# Side-chain replacements in a nanobody against a DUF3225 protein

The target is a DUF3225 domain-containing protein from Burkholderiaceae.

Target sequence: MANATSAPHSINASSTMTTMPTTATTATTTPPLAPDPIARLVIEHECRARVLLAAELIDGGRSAELARVFCADARLVRPNGAALDGCDAIVASYAARPADRISRHLVLATHFHSVTPDAATAVTQVLLWSGSQSDAPGPFGRPARGQQIVGRFDDTFARTAHGWRIATRHASFELYVDGS

Starting nanobody, numbered sequentially rather than by an antibody scheme: QLQLQESGPGLVKPSETLSLTCTVSGGSIFSLIHAWGWIRQPPGKGLEWIGHIDFDGYTEYNPSLENRVTISVDTSKNQFSLKLSSVTAADTAVYYCARFRFGGSRSSLDYIDYRGQGTLVTVSS

A model of the two together, with the target as the first chain:
């Protein structure tokens, strides 16, 4: 059910769309059609870094640092449909995870749908592997537990005084393999 | 295959805490796509959702009960539990443990795919 709603990607990242220079014969204003190609690359890099850092912080049990990646007023919708309003609620939710839970959010790709100087939208594909600290690691690590998940983040980003941050995230599960 | 079984005292005194345990067999409670929780049916009334907890410890409780309810999970015992404090005669009911199915942007988390047989808890002096 979390498929093909707001802003689905079908085509992304064509060659640079150069904004035509404005020629002033009358009071002409040619609105910018797209950001400068270099500016777009920088924005995408910065937003992608936030997605990667969010995964690292969550999987590393560093939920107290999530203000580095989420806006103060961010909204996160969990795969179960529950909404968390504000970065403090997001931090509290991740801090409440069972102490023995191991998660690995393997970020596969982030595809941007729109990019402006102050905002962006993107879809991230994630593989989520899980396990438990109660399992002793062997020479090849611990066994995985529960389902292995193909997940999706539908993210919006905003430029803040402290850099780019995730403004909204809609997390959903698309496919799973039942490992139990 | 999957079975849920309630256990706990059938009689609880007013003002005390009702405490029930649900034992899951034939499958693992460690599941990223399910929630585990409780419903009840007071005599002569319909089913009432009490609450549930997911794999990350996120709980949702019926607002009418939320300041008296605690649901918790013990993955090592493959069990989850209900505590309902400060009970009165109005809390007399058949209590069922259940597994709730949830997915992406679905708005309802009260979809039950497995339920225990139920256990009557009477609140009486």
């Amino acid at each position: 059910m979390a498929n093909a709603t707001s802003a689905p990607h079908s085509i992304n990242a064509s060659s640079t769309m150069t904004t035509m220079p404005t020629t002033a014969t009358t009071a002409t204003t040619t609105p910018p059609l797209a950001p400068d190609p270099i500016a777009r690359l920088v924005i995408e890099h910065e937003c992608r870094a936030r997605v990667l850092l969010a995964a690292e912080l969550i999987d590393g049990g560093r939920s107290a640092e999530l203000a580095r990646v989420f806006c103060a007023d961010a909204r996160l919708v969990r795969p179960n449909g529950a909404a968390l309003d504000g970065c403090d609620a997001i931090v509290a939710s991740y801090a409440a995870r069972p102490a023995d839970r191991i998660s690995r959010h393997l970020v596969l790709a982030t595809h941007f749908h729109s990019v402006t100087p102050d905002a962006a939208t993107a879809v991230t594909q994630v593989l989520l592997w899980s396990g438990s600290q109660s399992d002793a690691p062997g020479p090849f690590g611990r066994p995985a537990r529960g389902q292995q998940i193909v997940g999706r983040f539908d993210d919006t980003f905003a430029r803040t005084a402290h850099g780019w941050r995730i403004a909204t995230r809609h997390a959903s599960f698309e496919l799973y393999v039942d490992g139990s | 295959q999957l079975q849920l079984q309630e256990s706990g005292p059938g009689l609880v005194k007013p003002s005390e805490t009702l405490s029930l345990t649900c034992t899951v067999s034939g499958g693992s409670i460690f599941s990223l796509i399910h929630a585990w929780g409780w419903i009840r049916q007071p005599p002569g009334k319909g089913l009432e959702w009490i609450g549930h907890i997911d794999f990350d410890g996120y709980t949702e409780y019926n607002p009418s009960l939320e300041n008296r309810v605690t649901i918790s999970v013990d993955t090592s015992k493959n069990q989850f539990s209900l505590k309902l404090s400060s009970v009165t005669a109005a809390d007399t009911a058949v209590y069922y443990c259940a597994r709730f199915r949830f997915g992406g942007s679905r708005s309802s988390l009260d979809y039950i795919d497995y339920r225990g047989q139920g256990t009557l808890v009477t609140v009486s002096s």

All structures and outcomes here are computed predictions, and none has been confirmed by experiment.

## Round 1: p.Asp54Phe and p.Tyr58Glu

What happens when an acid and an aromatic ring trade places in the binder's CDR2?

Result: The pair is predicted to impair binding. Binder Asp54 forms a salt bridge with target Arg78, while binder Tyr58 rests against Arg78 and Ala82 of the target. Afterward the pose shifts, with Phe54 meeting target Asn80 and Glu58 keeping only Ala82. Losing both arginine contacts is a plausible cause, and the starting nanobody remains the working design.

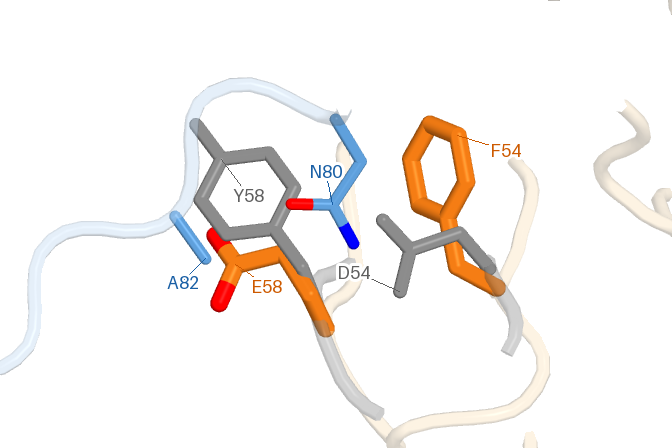
The p.Asp54Phe and p.Tyr58Glu sites, with the old binder laid onto the new pose: old side chains gray, new ones orange, and target Asn80 and Ala82 blue. Here and below, any dashes link polar atoms that lie close in one sampled model; the text counts only contacts that most of the models share.

## Round 2: p.Phe30Asp, p.Tyr58Val and p.Gly104Pro

How does the binder fare with two fewer rings and a proline in CDR3?

Result: Predicted binding is reduced. In CDR1, Phe30 lies across target Arg101, Ser130, Gly131, Arg145 and Gly146, whereas Asp30 only grazes the edge of that patch. The shorter Val58 keeps target Arg78 but loses Ala82, and binder position 104 has no steady contact either way. Lost packing may be responsible, though no single replacement can be blamed.

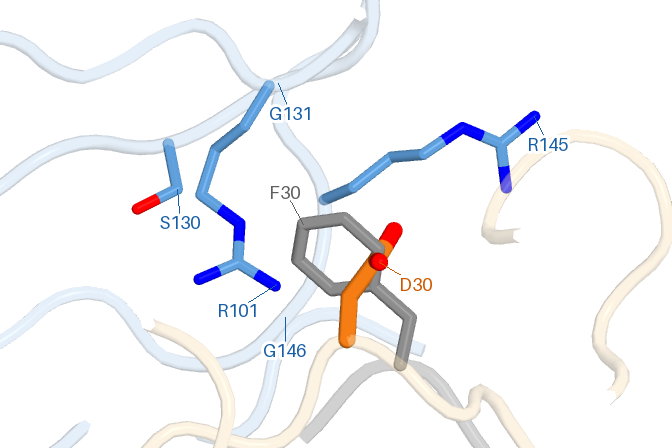
The p.Phe30Asp site beside target Arg101, Ser130, Gly131, Arg145 and Gly146.

## Round 3: p.Ile29Val and p.Phe55Tyr

What comes of trimming a CDR1 side chain and adding a hydroxyl in CDR2?

Result: These replacements are predicted to improve binding, and both enter the working design. Binder Tyr55 keeps phenylalanine's contact with target Arg101 and also reaches target Phe173. Position 29 makes no lasting target contact before or after. The extra aromatic packing may help, but an indirect effect of Val29 is also possible.

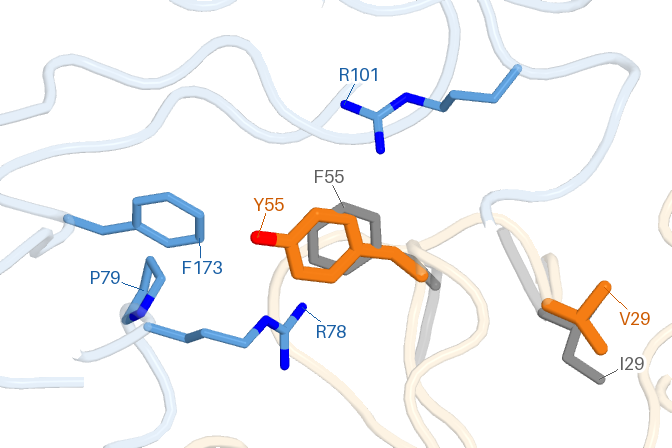
The p.Phe55Tyr and p.Ile29Val sites with target Arg78, Pro79, Arg101 and Phe173.

## Round 4: p.Ser31Thr and p.Tyr55Met

What if that tyrosine becomes a flexible methionine while binder Ser31 gains a methyl group?

Result: This variant is expected to be a weaker binder. Thr31 preserves the hydrogen bond to target Gln147. Met55 gives up the ring's packing with target Arg101 and Phe173, instead touching target Pro98 and bonding to Arg101 through its own backbone. Binder Leu32 and Asp56 also lose packing partners, so the ring may help seat both loops.

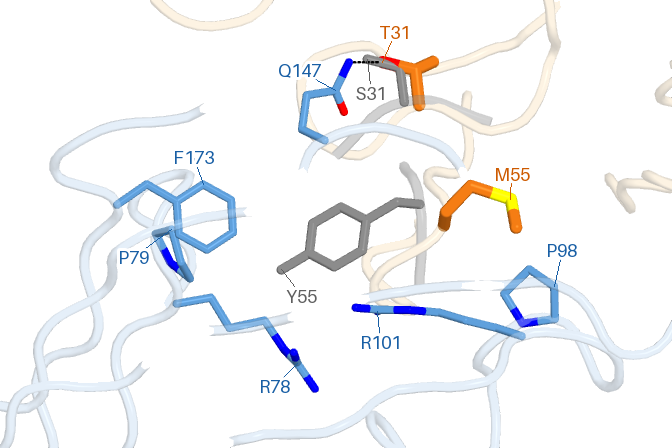
The p.Tyr55Met and p.Ser31Thr sites among target Pro98, Arg101, Gln147 and Phe173.

## Round 5: p.Gly57Asn

Does adding a side chain at this CDR2 glycine matter?

Result: The replacement is predicted to stabilize the complex and is carried forward. Gly57 only brushes target Ala96 and Pro98. Asn57 hydrogen-bonds to the backbone of Ala96, in a helix, and settles against Pro98 in the following loop. This lone replacement earns the credit, probably because its short amide fits an available backbone partner.

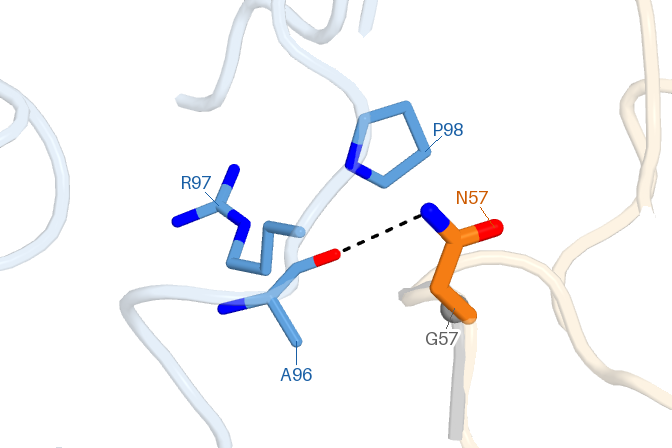
The p.Gly57Asn site next to target Ala96, Arg97 and Pro98.

## Round 6: p.Glu60Leu

What does a hydrophobic residue do in place of this CDR2 acid?

Result: Predicted binding is essentially unchanged, and the working design keeps Glu60. The glutamate scarcely reaches target Ala82, and leucine finds no steady partner, so there seems little to lose or gain.

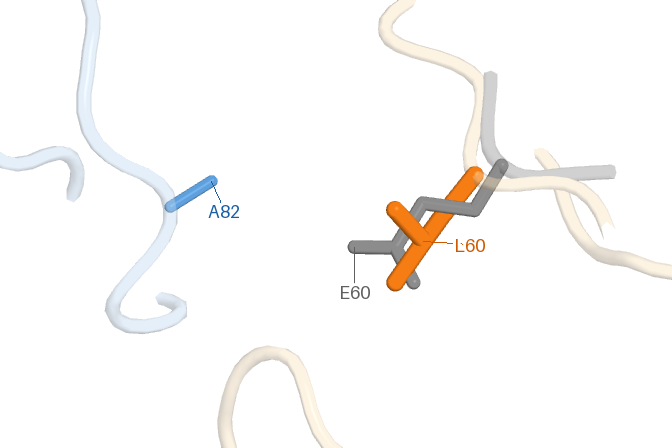
The p.Glu60Leu site with target Ala82.

## Round 7: p.Asp56Asn, p.Tyr58Met and p.Phe102Gly

What follows from removing a charge and two rings across CDR2 and CDR3?

Result: The combination is predicted to destabilize the complex. Binder Asp56 forms salt bridges with target Arg97 and Arg101. Neutral Asn56 still touches the first and hydrogen-bonds to the second, but cannot pair charges. Met58 keeps target Arg78 and trades Ala82 for Ser93, while Gly102 loses most of the contact with target Asn80. The missing salt bridges are a likely contributor.

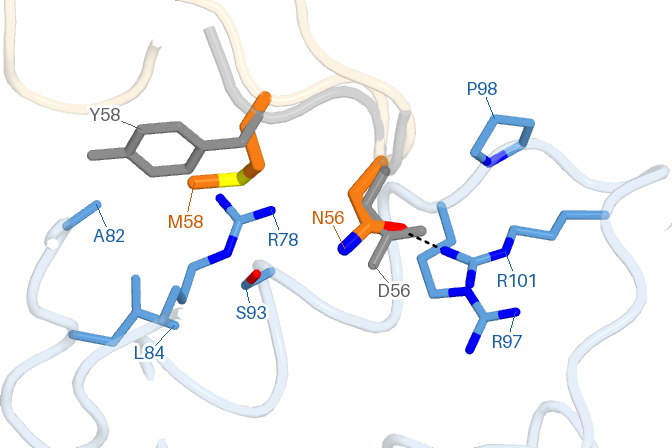
The p.Asp56Asn and p.Tyr58Met sites with target Arg78, Ala82, Ser93, Arg97 and Arg101.

## Round 8: p.Ser31Arg, p.Ile33Leu and p.Asp56Ala

How do arginine and leucine in CDR1 combine with alanine in CDR2?

Result: Predicted binding is sharply reduced. Binder Arg31 exchanges the hydrogen bond to target Gln147 for packing there and a salt bridge to target Asp178. Leu33 keeps isoleucine's target partners, Gln147 and Tyr176, adding Ile149, Phe173 and a backbone hydrogen bond to Gln147. Ala56, however, loses both arginine salt bridges and makes only glancing contacts. The losses apparently outweigh the new CDR1 contacts.

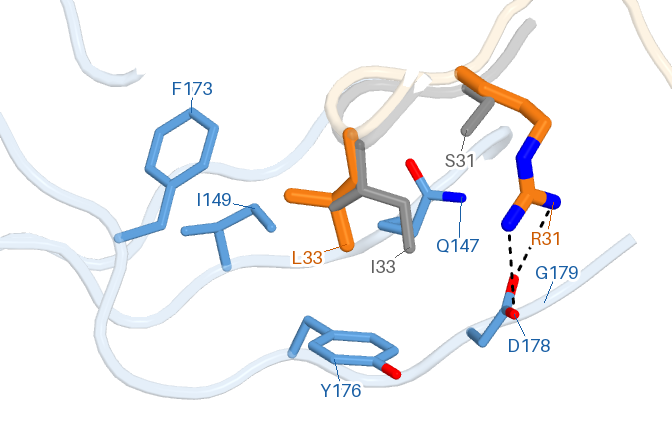
The p.Ile33Leu and p.Ser31Arg sites near target Gln147, Ile149, Phe173, Tyr176 and Asp178.

## Round 9: p.Ser31Asn, p.Leu32Ile and p.Asn57Ala

What if two CDR1 neighbors change shape and binder position 57 loses its amide?

Result: A weaker binder is expected. Asn31 loses serine's hydrogen bond to target Gln147, and Ala57 keeps target Pro98 but loses the bond to Ala96. Ile32 retains its backbone bond to Gln147 and its contact with target Phe173, while moving from target Leu128 to Ile149. The lost hydrogen bonds offer the simplest explanation.

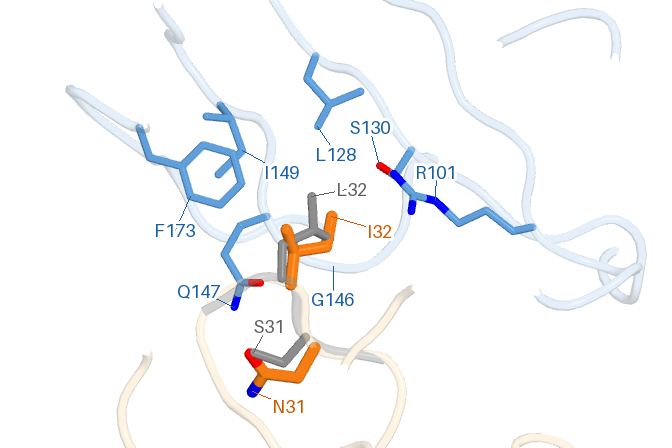
The p.Leu32Ile and p.Ser31Asn sites with target Leu128, Gln147, Ile149 and Phe173.

## Round 10: p.Gly103Arg

Does a long, positive side chain in CDR3 make a difference?

Result: Predicted binding stays about the same, so Gly103 remains. Glycine has no steady target contact and arginine merely skims target Asn80, suggesting a position on the fringe of the interface.

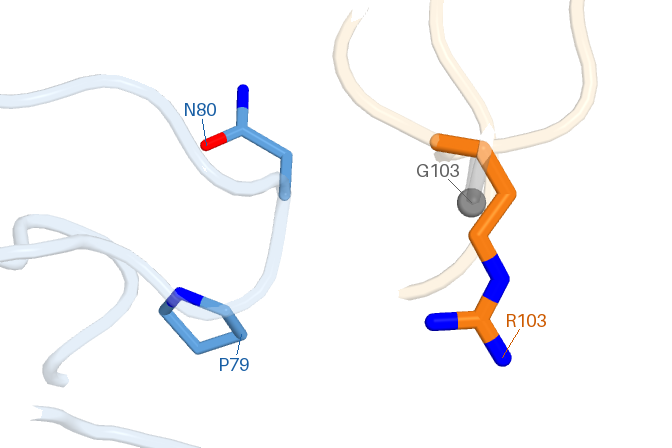
The p.Gly103Arg site beside target Pro79 and Asn80.

## Round 11: p.Glu60Gln

What happens when binder Glu60 keeps its size but loses its charge?

Result: There is no clear change in predicted binding, and the replacement is not kept. A faint contact with target Ala82 gives way to a faint one with target Asn80. As with leucine, removing this charge seems to matter little.

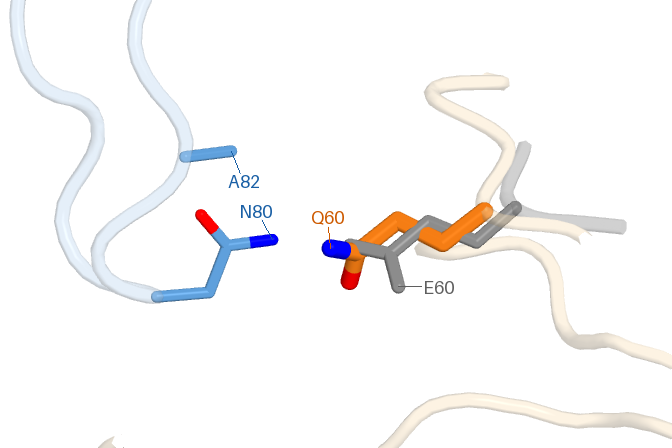
The p.Glu60Gln site with target Asn80 and Ala82.

## Round 12: p.Phe30Tyr and p.Asp56Trp

How does the interface respond to larger, aromatic residues in CDR1 and CDR2?

Result: Together they are predicted to impair binding. Binder Tyr30 still contacts target Arg101 and Arg145 and hydrogen-bonds to the backbone of Gly131, but covers less of that patch. Trp56 lies against target Arg97 and Arg101 without the salt bridges, and binder Asn57 loses its bond to target Ala96. Bulk appears a poor substitute for charge at position 56.

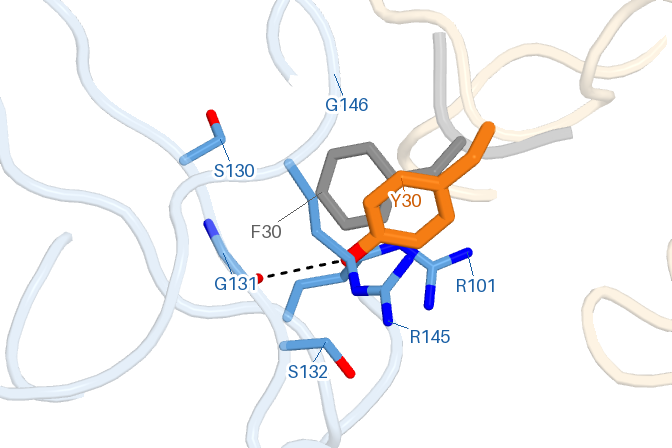
The p.Phe30Tyr site among target Arg101, Ser130, Gly131, Arg145 and Gly146.

## Round 13: p.Ser28Tyr, p.Leu32Asn and p.Asn57Trp

What is the effect of two new aromatics and a polar residue at binder position 32?

Result: The set is predicted to destabilize the complex greatly. Tyr28 gains packing and a hydrogen bond with target Arg145, where serine had no steady contact. Asn32 forms hydrogen bonds with target Arg101, Ser130 and Gln147 and touches Ile149, but gives up leucine's contacts with target Leu128 and Phe173. Trp57 keeps target Pro98 and loses the Ala96 bond. Burying polar groups means stripping away their water, so the new bonds may not repay these losses.

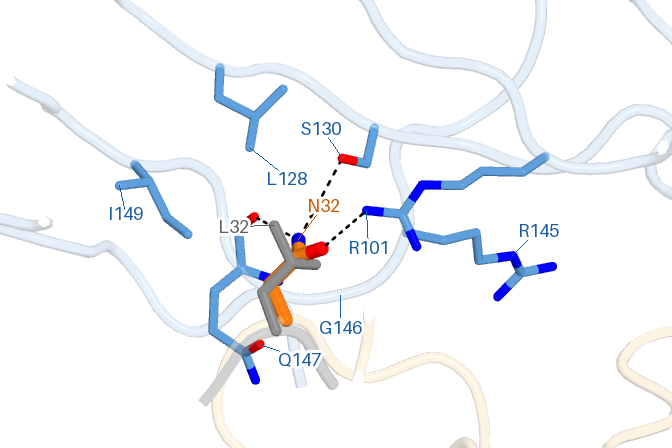
The p.Leu32Asn site with target Arg101, Leu128, Ser130, Gln147 and Ile149.

## Round 14: p.Leu32Ile, p.Ile33Leu and p.Phe102Gln

What if CDR1 swaps its neighboring leucine and isoleucine, and a CDR3 ring becomes an amide?

Result: Predicted binding is reduced. Binder Ile32 again trades target Leu128 for Ile149, Leu33 keeps target Gln147 and Tyr176, and Gln102 hardly reaches target Asn80, which phenylalanine rests against. Poorer fit at 32 or 102 could be responsible, but the contacts do not settle it.

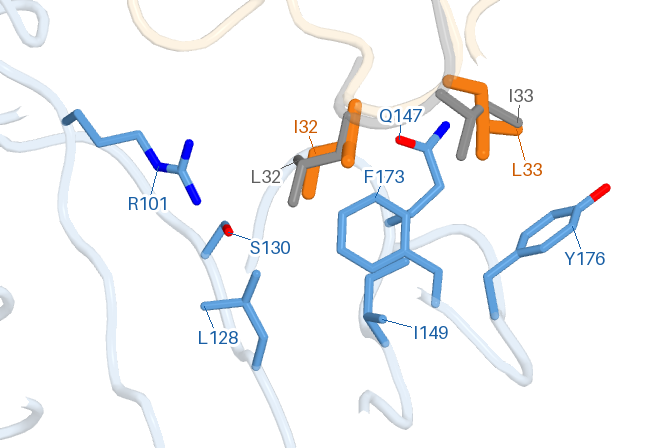
The p.Leu32Ile and p.Ile33Leu sites near target Leu128, Gln147, Ile149, Phe173 and Tyr176.

## Round 15: p.Phe30Asp, p.Phe102Asn and p.Gly104Pro

How does an acid in CDR1 fare alongside asparagine and proline in CDR3?

Result: This variant is expected to be a stronger binder and becomes the working design. Asp30 exchanges phenylalanine's broad contact for packing and a salt bridge with target Arg145. Asn102 hydrogen-bonds to target Asn80. Pro104 lightly brushes target Pro79, Asn80 and Gly81 and may stiffen CDR3.

Asp30 and Pro104 also appear in round 2, where predicted binding falls and this salt bridge is absent. That variant has Val58 and Phe102 and lacks the replacements from rounds 3 and 5, so context seems to matter.

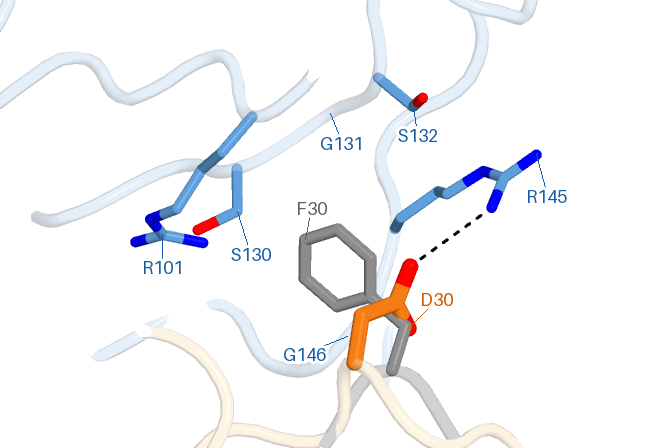
The p.Phe30Asp site with target Arg101, Ser130, Gly131, Ser132, Arg145 and Gly146.

## The final design

The best design overall carries p.Ile29Val, p.Phe30Asp, p.Phe55Tyr, p.Gly57Asn, p.Phe102Asn and p.Gly104Pro. Its predicted binding is greatly improved over the start, and its interface is modelled with confidence. In this model, binder framework residue Thr75 also hydrogen-bonds to target Asp100, while binder Tyr55 contacts target Arg101 without the Phe173 contact seen earlier.

Final sequence: QLQLQESGPGLVKPSETLSLTCTVSGGSVDSLIHAWGWIRQPPGKGLEWIGHIDYDNYTEYNPSLENRVTISVDTSKNQFSLKLSSVTAADTAVYYCARFRNGPSRSSLDYIDYRGQGTLVTVSS

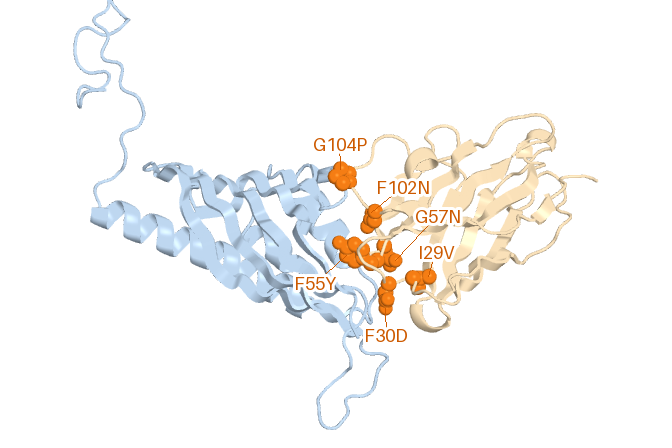
The final complex, with the target pale blue, the binder pale orange and side chains that differ from the start as orange spheres.

## What this target wants from a binder

The predictions favor acids facing the target's arginines: binder Asp54 at Arg78, Asp56 at Arg97 and Arg101, and, in a suitable context, Asp30 at Arg145. They also favor aromatic rings alongside, with binder Tyr55 against target Arg101 and Tyr58 against target Arg78 and Ala82.

Short polar side chains suit the hydrogen-bonding sites: binder Ser31 for target Gln147, Asn57 for the target's Ala96 backbone, and Asn102 for target Asn80. Hydrophobic packing comes from binder Leu32, against target Leu128 and Phe173, and binder Ile33, against target Gln147 and Tyr176. The replacements tried at binder positions 60 and 103 make little difference.

The predictions disfavor variants that remove the binder's charge at 54 or 56, its rings at 55 or 58, or Ser31, Leu32 or Asn57, even when new contacts appear elsewhere. These warnings all come from combined replacements, so the cost of each alone is uncertain.